Engineer: Which surface does this 89-residue minibinder cover on its target, a PBP/GOBP family protein from Popillia japonica?

Target: MKYVFATIYLSIYLSLVTCLTKEEVIQTVQQCAQEFNLSIQQVTSLRATAMANIDPDTNSKCFASCVAKKTNVVQNGKINEEVAKSVDAAAASVDLGPCQGVTGSDECDTNFQITKCAMQQFSKLNLNLI

Starting binder: NPFYSEEEQRELLGDLEEMLEEFKRLVDSYKRTKGKDEERAREILLKTKMSLISIQDHLKYLAMHDIMEEEEAKRIFEERVRLLEEALA

A model of the two together, with the target as the first chain:
């Protein structure tokens, strides 16, 4: 039970960045947040909003898309399953097949919906309470 | 941290304290409501879970920027998880 809540939006991005240093990941998150005018609270609340199936504003979707592209979680509007599954050992068994056909109204929405889908699949493993 | 002055770091830590206080109020409200008004209790529980997820991500943000030690952030989060688990029992 101590590791049931191991999934986190920012932690997922850090775990999925196999070619980037910690400093480069930090800079990516900061750059994307600045580009789309996100406050820190918007960044840290995005996963809760997604898990509740509440659509965030356009800037929040574009932030998620910016990070997903720069970390290679998403490539050409498609999820990179090996990158997404590298979050931790418990994530290796997650089925991301449901996320392969996900699309949205534009690039930001598409990549946000893919990221949201992946978070929902991961939560099935670890989040009896969430 | 090149992005955050000492004052800004204190503000981010203050924001965390406010989130922790709100989480406690939500847990207490859930405990008072469960068993009496189940529809209202479900609404409160959803807000409580959203608060917990936001706390986790805020703690990781603080740790990522070296504003808080990773082990302290983990301890704070695990304590909040235990509070919610006890309320659900």
């Amino acid at each position: 039970m101590k590791y049931v809540f191991a999934t986190i939006y920012l932690s997922i991005y850090l775990s999925l960045v196999t070619c980037l240093t910690k400093e480069e990941v930090i800079q990516t998150v900061q750059q994307c947040a600045q580009e789309f005018n996100l406050s820190i609270q918007q960044v840290t609340s995005l996963r809760a909003t997604a898990m509740a199936n509440i659509d965030p504003d356009t800037n929040s979707k574009c932030f998620a898309s910016c990070v997903a592209k720069k970390t290679n979680v998403v490539q050409n509007g498609k999820i990179n399953e090996e990158v997404a599954k590298s979050v931790d050992a418990a994530a290796a068994s997650v089925d991301l097949g449901p996320c392969q056909g996900v699309t949205g109204s534009d690039e930001c929405d598409t990549n946000f919906q893919i990221t949201k889908c992946a978070m929902q699949q991961f939560s099935k493993l670890n989040l009896n309470l969430i | 941290n090149p992005f955050y002055s000492e004052e800004e770091q204190r503000e981010l830590l203050g924001d965390l304290e406010e989130m922790l206080e709100e989480f406690k109020r939500l847990v207490d409200s859930y405990k008072r409501t469960k068993g009496k008004d189940e529809e209202r209790a479900r609404e409160i529980l959803l807000k409580t879970k959203m608060s917990l997820i936001s706390i986790q991500d805020h703690l990781k943000y603080l740790a990522m920027h070296d504003i808080m030690e990773e082990e302290e952030a983990k301890r704070i989060f695990e304590e909040r998880v235990r509070l919610l688990e006890e309320a659900l029992a």

Analyst: It covers a largely helical face and neighbouring loops, where hydrophobic patches flank an arginine. The binder's second helix makes most of the contacts. All structures and binding changes here are computed, not measured. Each variant is compared with the parent sequence, meaning the best design so far.

Engineer: How does binding shift, if at all, with L52F, Y61M and E85Q?

Analyst: Sharply downward, in the prediction. Binder Tyr61 rests against target Leu10, Ile40 and Thr44, while binder Leu52 and Glu85 make little or no contact. Losing the aromatic ring may be the main cost, but the substitutions come together, and the variant has no reliable pose to inspect.

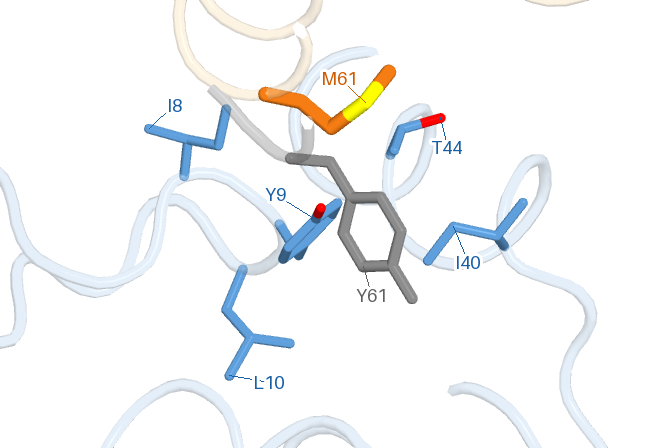
Y61M near target Leu10, Ile40 and Thr44, with the old side chain gray, the new one orange and target residues blue. Here and below, any dashes link polar atoms that lie close in one sampled model; a bond that most other predictions lack is treated as absent in the text.

Engineer: Would L12E with V81M make a stronger or weaker candidate?

Analyst: Much weaker is the prediction, with no dependable placement. Binder Leu12, on the first helix, meets target Ile40, whereas binder Val81 has no steady partner. A charge beside that hydrophobic isoleucine is a plausible cause.

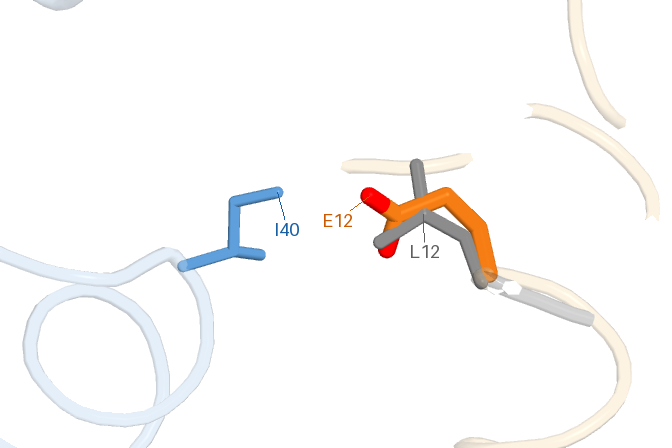
L12E overlaid on the parent's pose, beside target Ile40.

Engineer: Which better describes the Q56Y, D57M and Y61T variant, stronger or weaker?

Analyst: A far weaker predicted binder, whose position is unresolved. In the parent sequence, Gln56 hydrogen-bonds to target Arg47 and Asp57 forms a salt bridge with it. Both partners are replaced along with the binder's Tyr61 ring, so the blame cannot be divided.

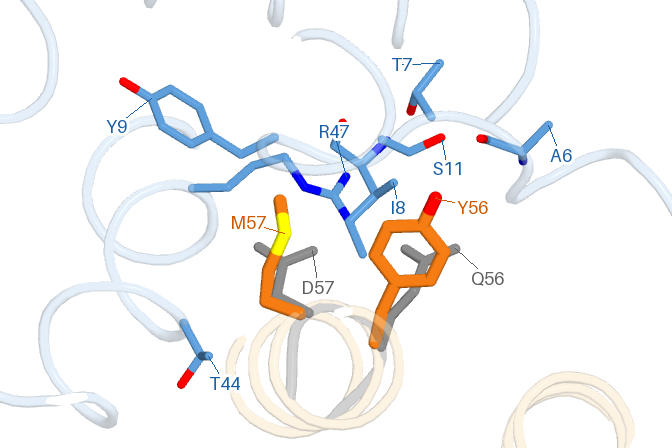
D57M and Q56Y overlaid on the parent's pose, near target Ile8, Thr44 and Arg47.

Engineer: In which direction does D57E alone shift affinity?

Analyst: Predicted affinity drops steeply, and no convincing complex emerges. Binder Asp57 fits against target Ile8 and Thr44 while pairing with Arg47. Glutamate keeps the charge, so its extra methylene probably spoils the fit.

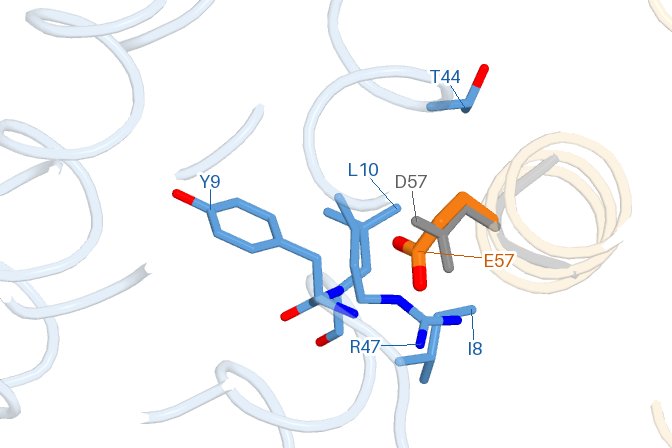
D57E overlaid on the parent's pose, near target Ile8, Thr44 and Arg47.

Engineer: Do Q56I and D57F make the association less stable?

Analyst: Yes, much less stable as modelled, with no trustworthy pose. Both polar partners of target Arg47 become hydrophobic, which likely leaves its charge unsatisfied.

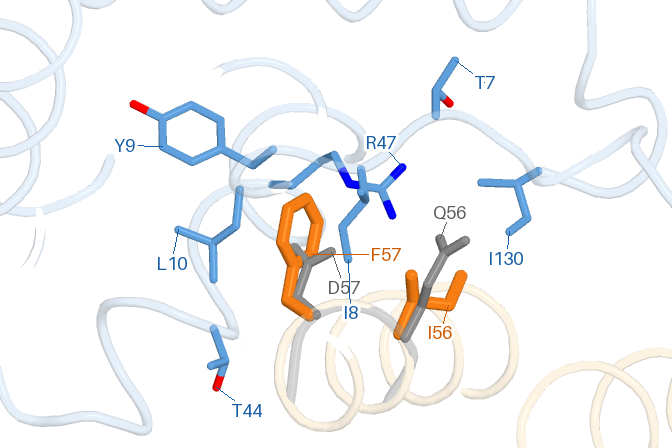
D57F and Q56I overlaid on the parent's pose, near target Ile8, Thr44 and Arg47.

Engineer: Can you tell me how binding shifts with D15E, D57G and K60E?

Analyst: Predicted binding falls, and the binder shifts position. Its Gly57 only grazes target Thr44 and cannot pair with Arg47, while its Met50 and His58 lose contact with target Ala48 and Thr44, respectively. However, binder Glu60 keeps the lysine's contact with target Ile8, adds Phe5 and takes over the Arg47 salt bridge. Binder Glu15 also hydrogen-bonds to target Gln41, which aspartate hardly reaches. These gains may soften the loss.

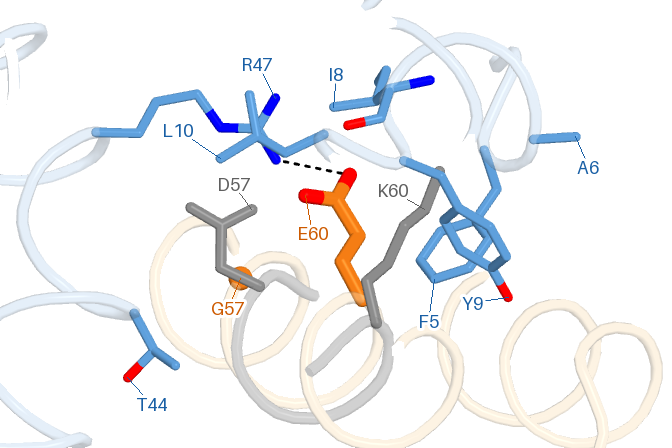
K60E and D57G near target Phe5, Ile8, Thr44 and Arg47.

Engineer: Would D57E with K60E be a stronger or weaker candidate?

Analyst: Far weaker, by prediction, with no clear binding arrangement. This changes the binder's aspartate facing target Arg47 and its lysine against target Ile8. Glutamate at 60 apparently cannot rescue the longer side chain at 57.

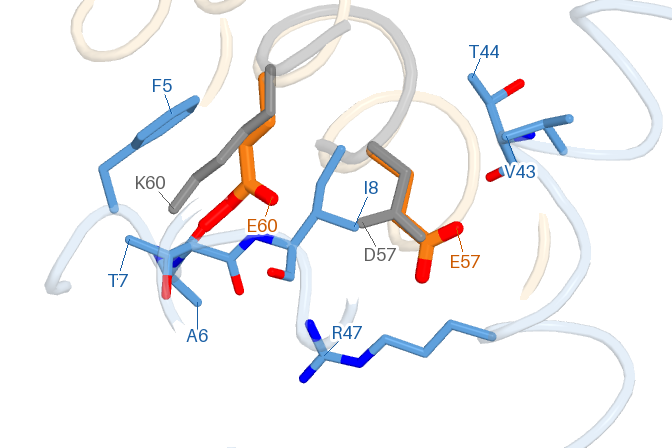
D57E and K60E near target Ile8, Thr44 and Arg47.

Engineer: Is the M50F variant stronger or weaker than the parent sequence?

Analyst: It is predicted to be much weaker, and cannot be placed reliably. Binder Met50 nestles among target Ala48, Ala52 and Ile54. That patch may accept a flexible chain but lack room for a rigid ring.

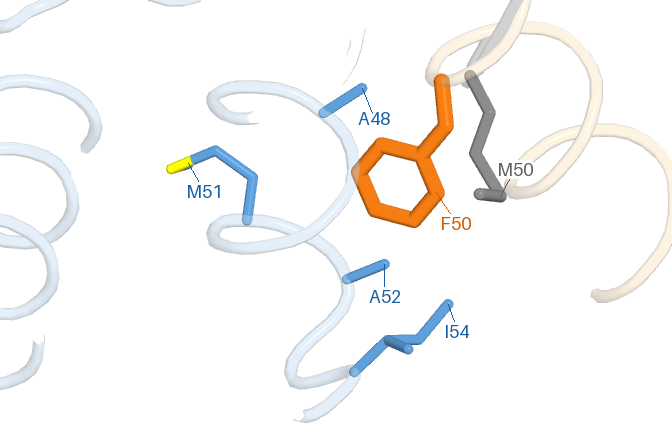
M50F near target Ala48, Met51, Ala52 and Ile54.

Engineer: Predict which way Y4E moves affinity.

Analyst: Neither way; computed affinity is about unchanged. Tyr4, in a binder loop, only brushes target Ile40, and glutamate finds no steady partner, so little seems at stake. The starting design remains the parent sequence.

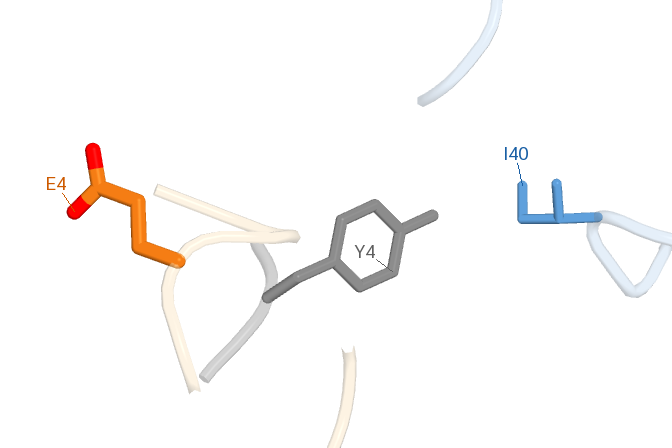
Y4E near target Ile40.

Engineer: Does Q56E make the association less stable?

Analyst: No, the modelled association becomes more stable. Binder Gln56 offers target Arg47 a hydrogen bond, whereas Glu56 forms a salt bridge with it, hydrogen-bonds to target Tyr3 and lies against Tyr3 and Phe5. Adding a complementary charge with nearly the same shape probably explains the gain. Q56E is carried forward.

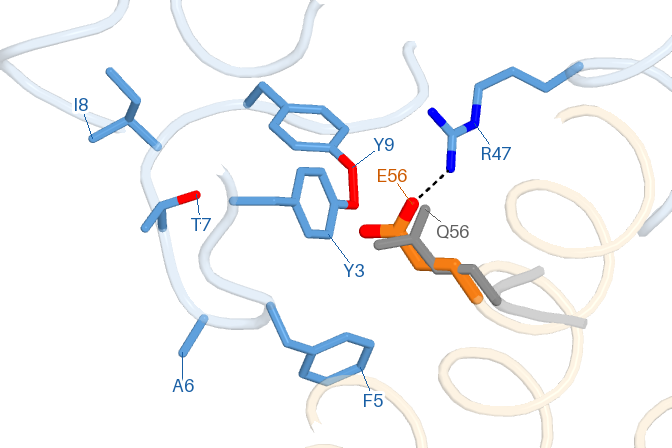
Q56E near target Tyr3, Phe5 and Arg47.

Engineer: How, if at all, does binding shift with E11G, F23Y and E85D?

Analyst: Predicted binding shifts upward. Binder positions 11 and 23 have no steady target contact before or after, and position 85 merely trades a faint touch on target Lys2 for one on Met1. The contacts don't explain the gain. All three substitutions join the parent sequence.

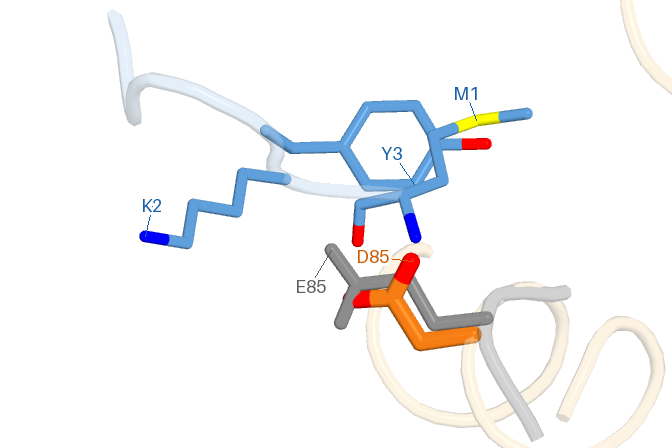
E85D near target Met1, Lys2 and Tyr3.

Engineer: Would I53Y with Y61G give a stronger or weaker candidate?

Analyst: A far weaker one is expected, with no credible pose. Binder Ile53 sits among target Arg47, Ala48, Leu129 and Ile130, and binder Tyr61 covers target Ile40 and Thr44. Tyrosine may crowd the first site, while glycine empties the second and may loosen the helix.

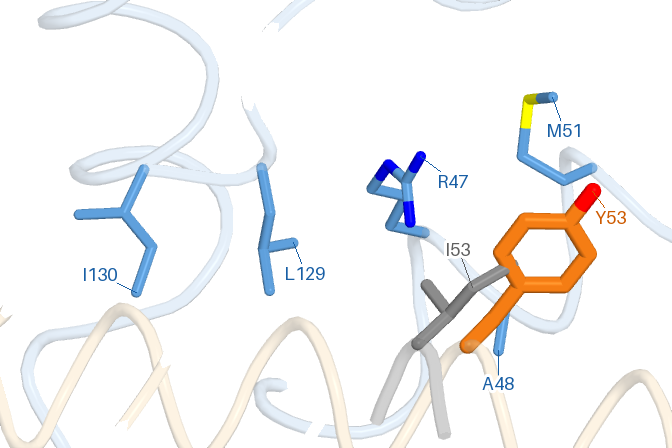
I53Y near target Arg47, Ala48, Leu129 and Ile130.

Engineer: Which describes A63S better, a stronger binder or a weaker one?

Analyst: Neither; predicted binding is about equivalent. Alanine and serine both just skim target Lys22, so the hydroxyl seems to add little. It is not kept.

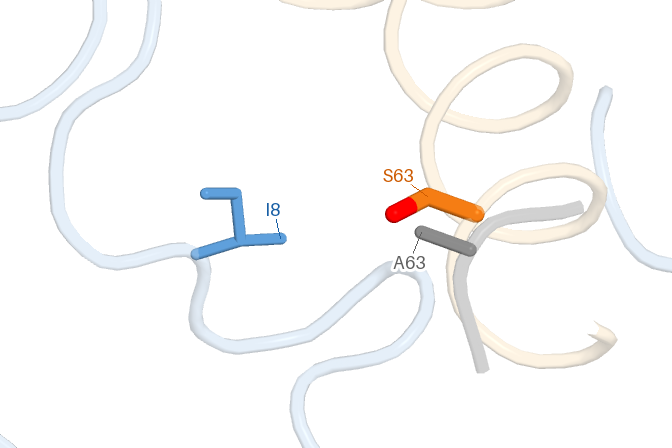
A63S with target Ile8.

Engineer: In which direction do L12I and H65A move affinity?

Analyst: Upward, in the prediction. Binder Ile12 preserves leucine's contact with target Ile40, while Ala65 largely gives up histidine's contact with target Ile26. Nearby, binder Phe3 gains packing against target Glu23 and a backbone hydrogen bond to Gln30. Binder Tyr4 trades its hydrogen bond to that glutamine for packing, and binder Met64 loses a backbone hydrogen bond to target Lys22. The smaller alanine may let the binder's opening loop settle, though neither substitution is isolated. Both are carried forward.

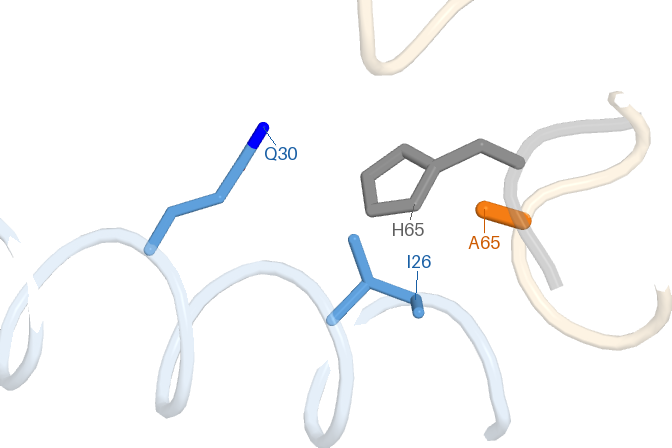
H65A near target Ile26 and Gln30.

Engineer: Does F77V destabilize the association?

Analyst: No, computed stability is about the same. Either side chain reaches target Phe5 from the third helix, so the ring seems dispensable, although binder Leu52 and Lys60 lose contact with target Leu129 and Ser11, respectively. The parent sequence keeps Phe77.

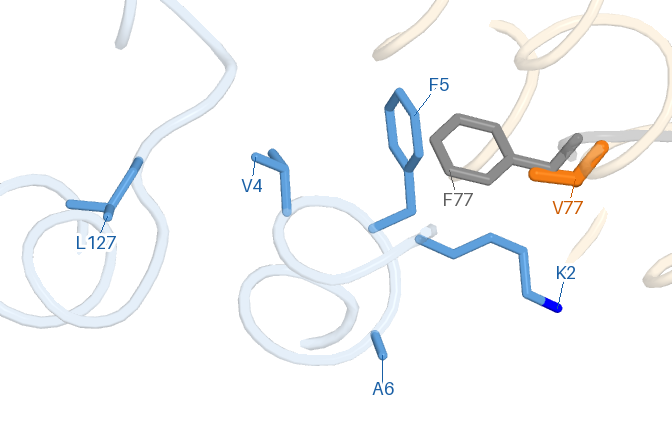
F77V near target Val4, Phe5 and Ala6.

Engineer: Does binding shift with M50L and E78L?

Analyst: Not appreciably, as modelled. Binder Leu50 still meets target Ala48 and Ala52, and exchanges Ile54 for Ile130, suggesting that another aliphatic chain fits. Binder positions 77 and 78 both lose target Phe5, and binder Lys60 loses target Ser11, with no evident net cost. Neither substitution is kept.

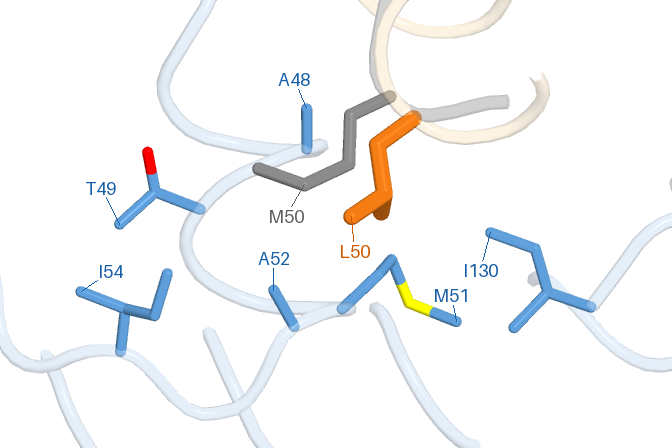
M50L near target Ala48, Ala52, Ile54 and Ile130.

Engineer: Which design ranks highest overall?

Analyst: The one carrying E11G, L12I, F23Y, Q56E, H65A and E85D, which is predicted to bind far better than the start.

Its sequence is: NPFYSEEEQRGILGDLEEMLEEYKRLVDSYKRTKGKDEERAREILLKTKMSLISIEDHLKYLAMADIMEEEEAKRIFEERVRLLDEALA

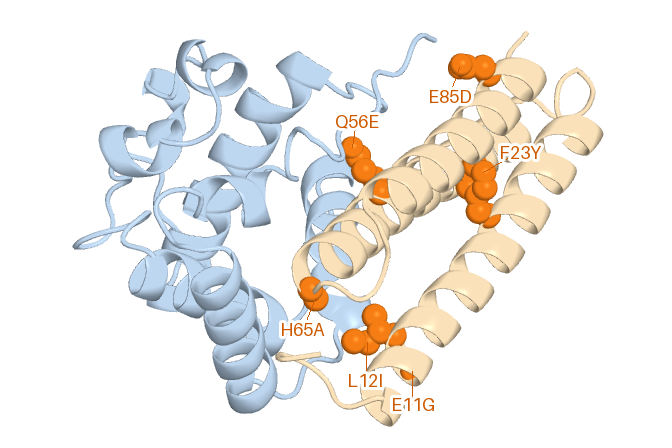
The whole final complex, with the target pale blue, the binder pale orange and side chains that differ from the start as orange spheres.

Engineer: What does this target want from a binder?

Analyst: The predictions favor two acidic partners for target Arg47: glutamate at binder position 56 and the shorter aspartate at 57. Around them, they favor hydrophobic packing. Binder Met50, or perhaps leucine, covers target Ala48 and Ala52, and binder Ile53 reaches target Leu129 and Ile130. Target Ile40 is met by binder Tyr61 and by isoleucine or leucine at 12. The evidence for binder positions 12, 53 and 61 comes only from combined substitutions, as does that for alanine at 65.

The predictions argue against lengthening or neutralizing binder Asp57 and against phenylalanine at 50. Less certainly, they disfavor a charge at 12, a bulky ring at 53 and loss of the ring at 61.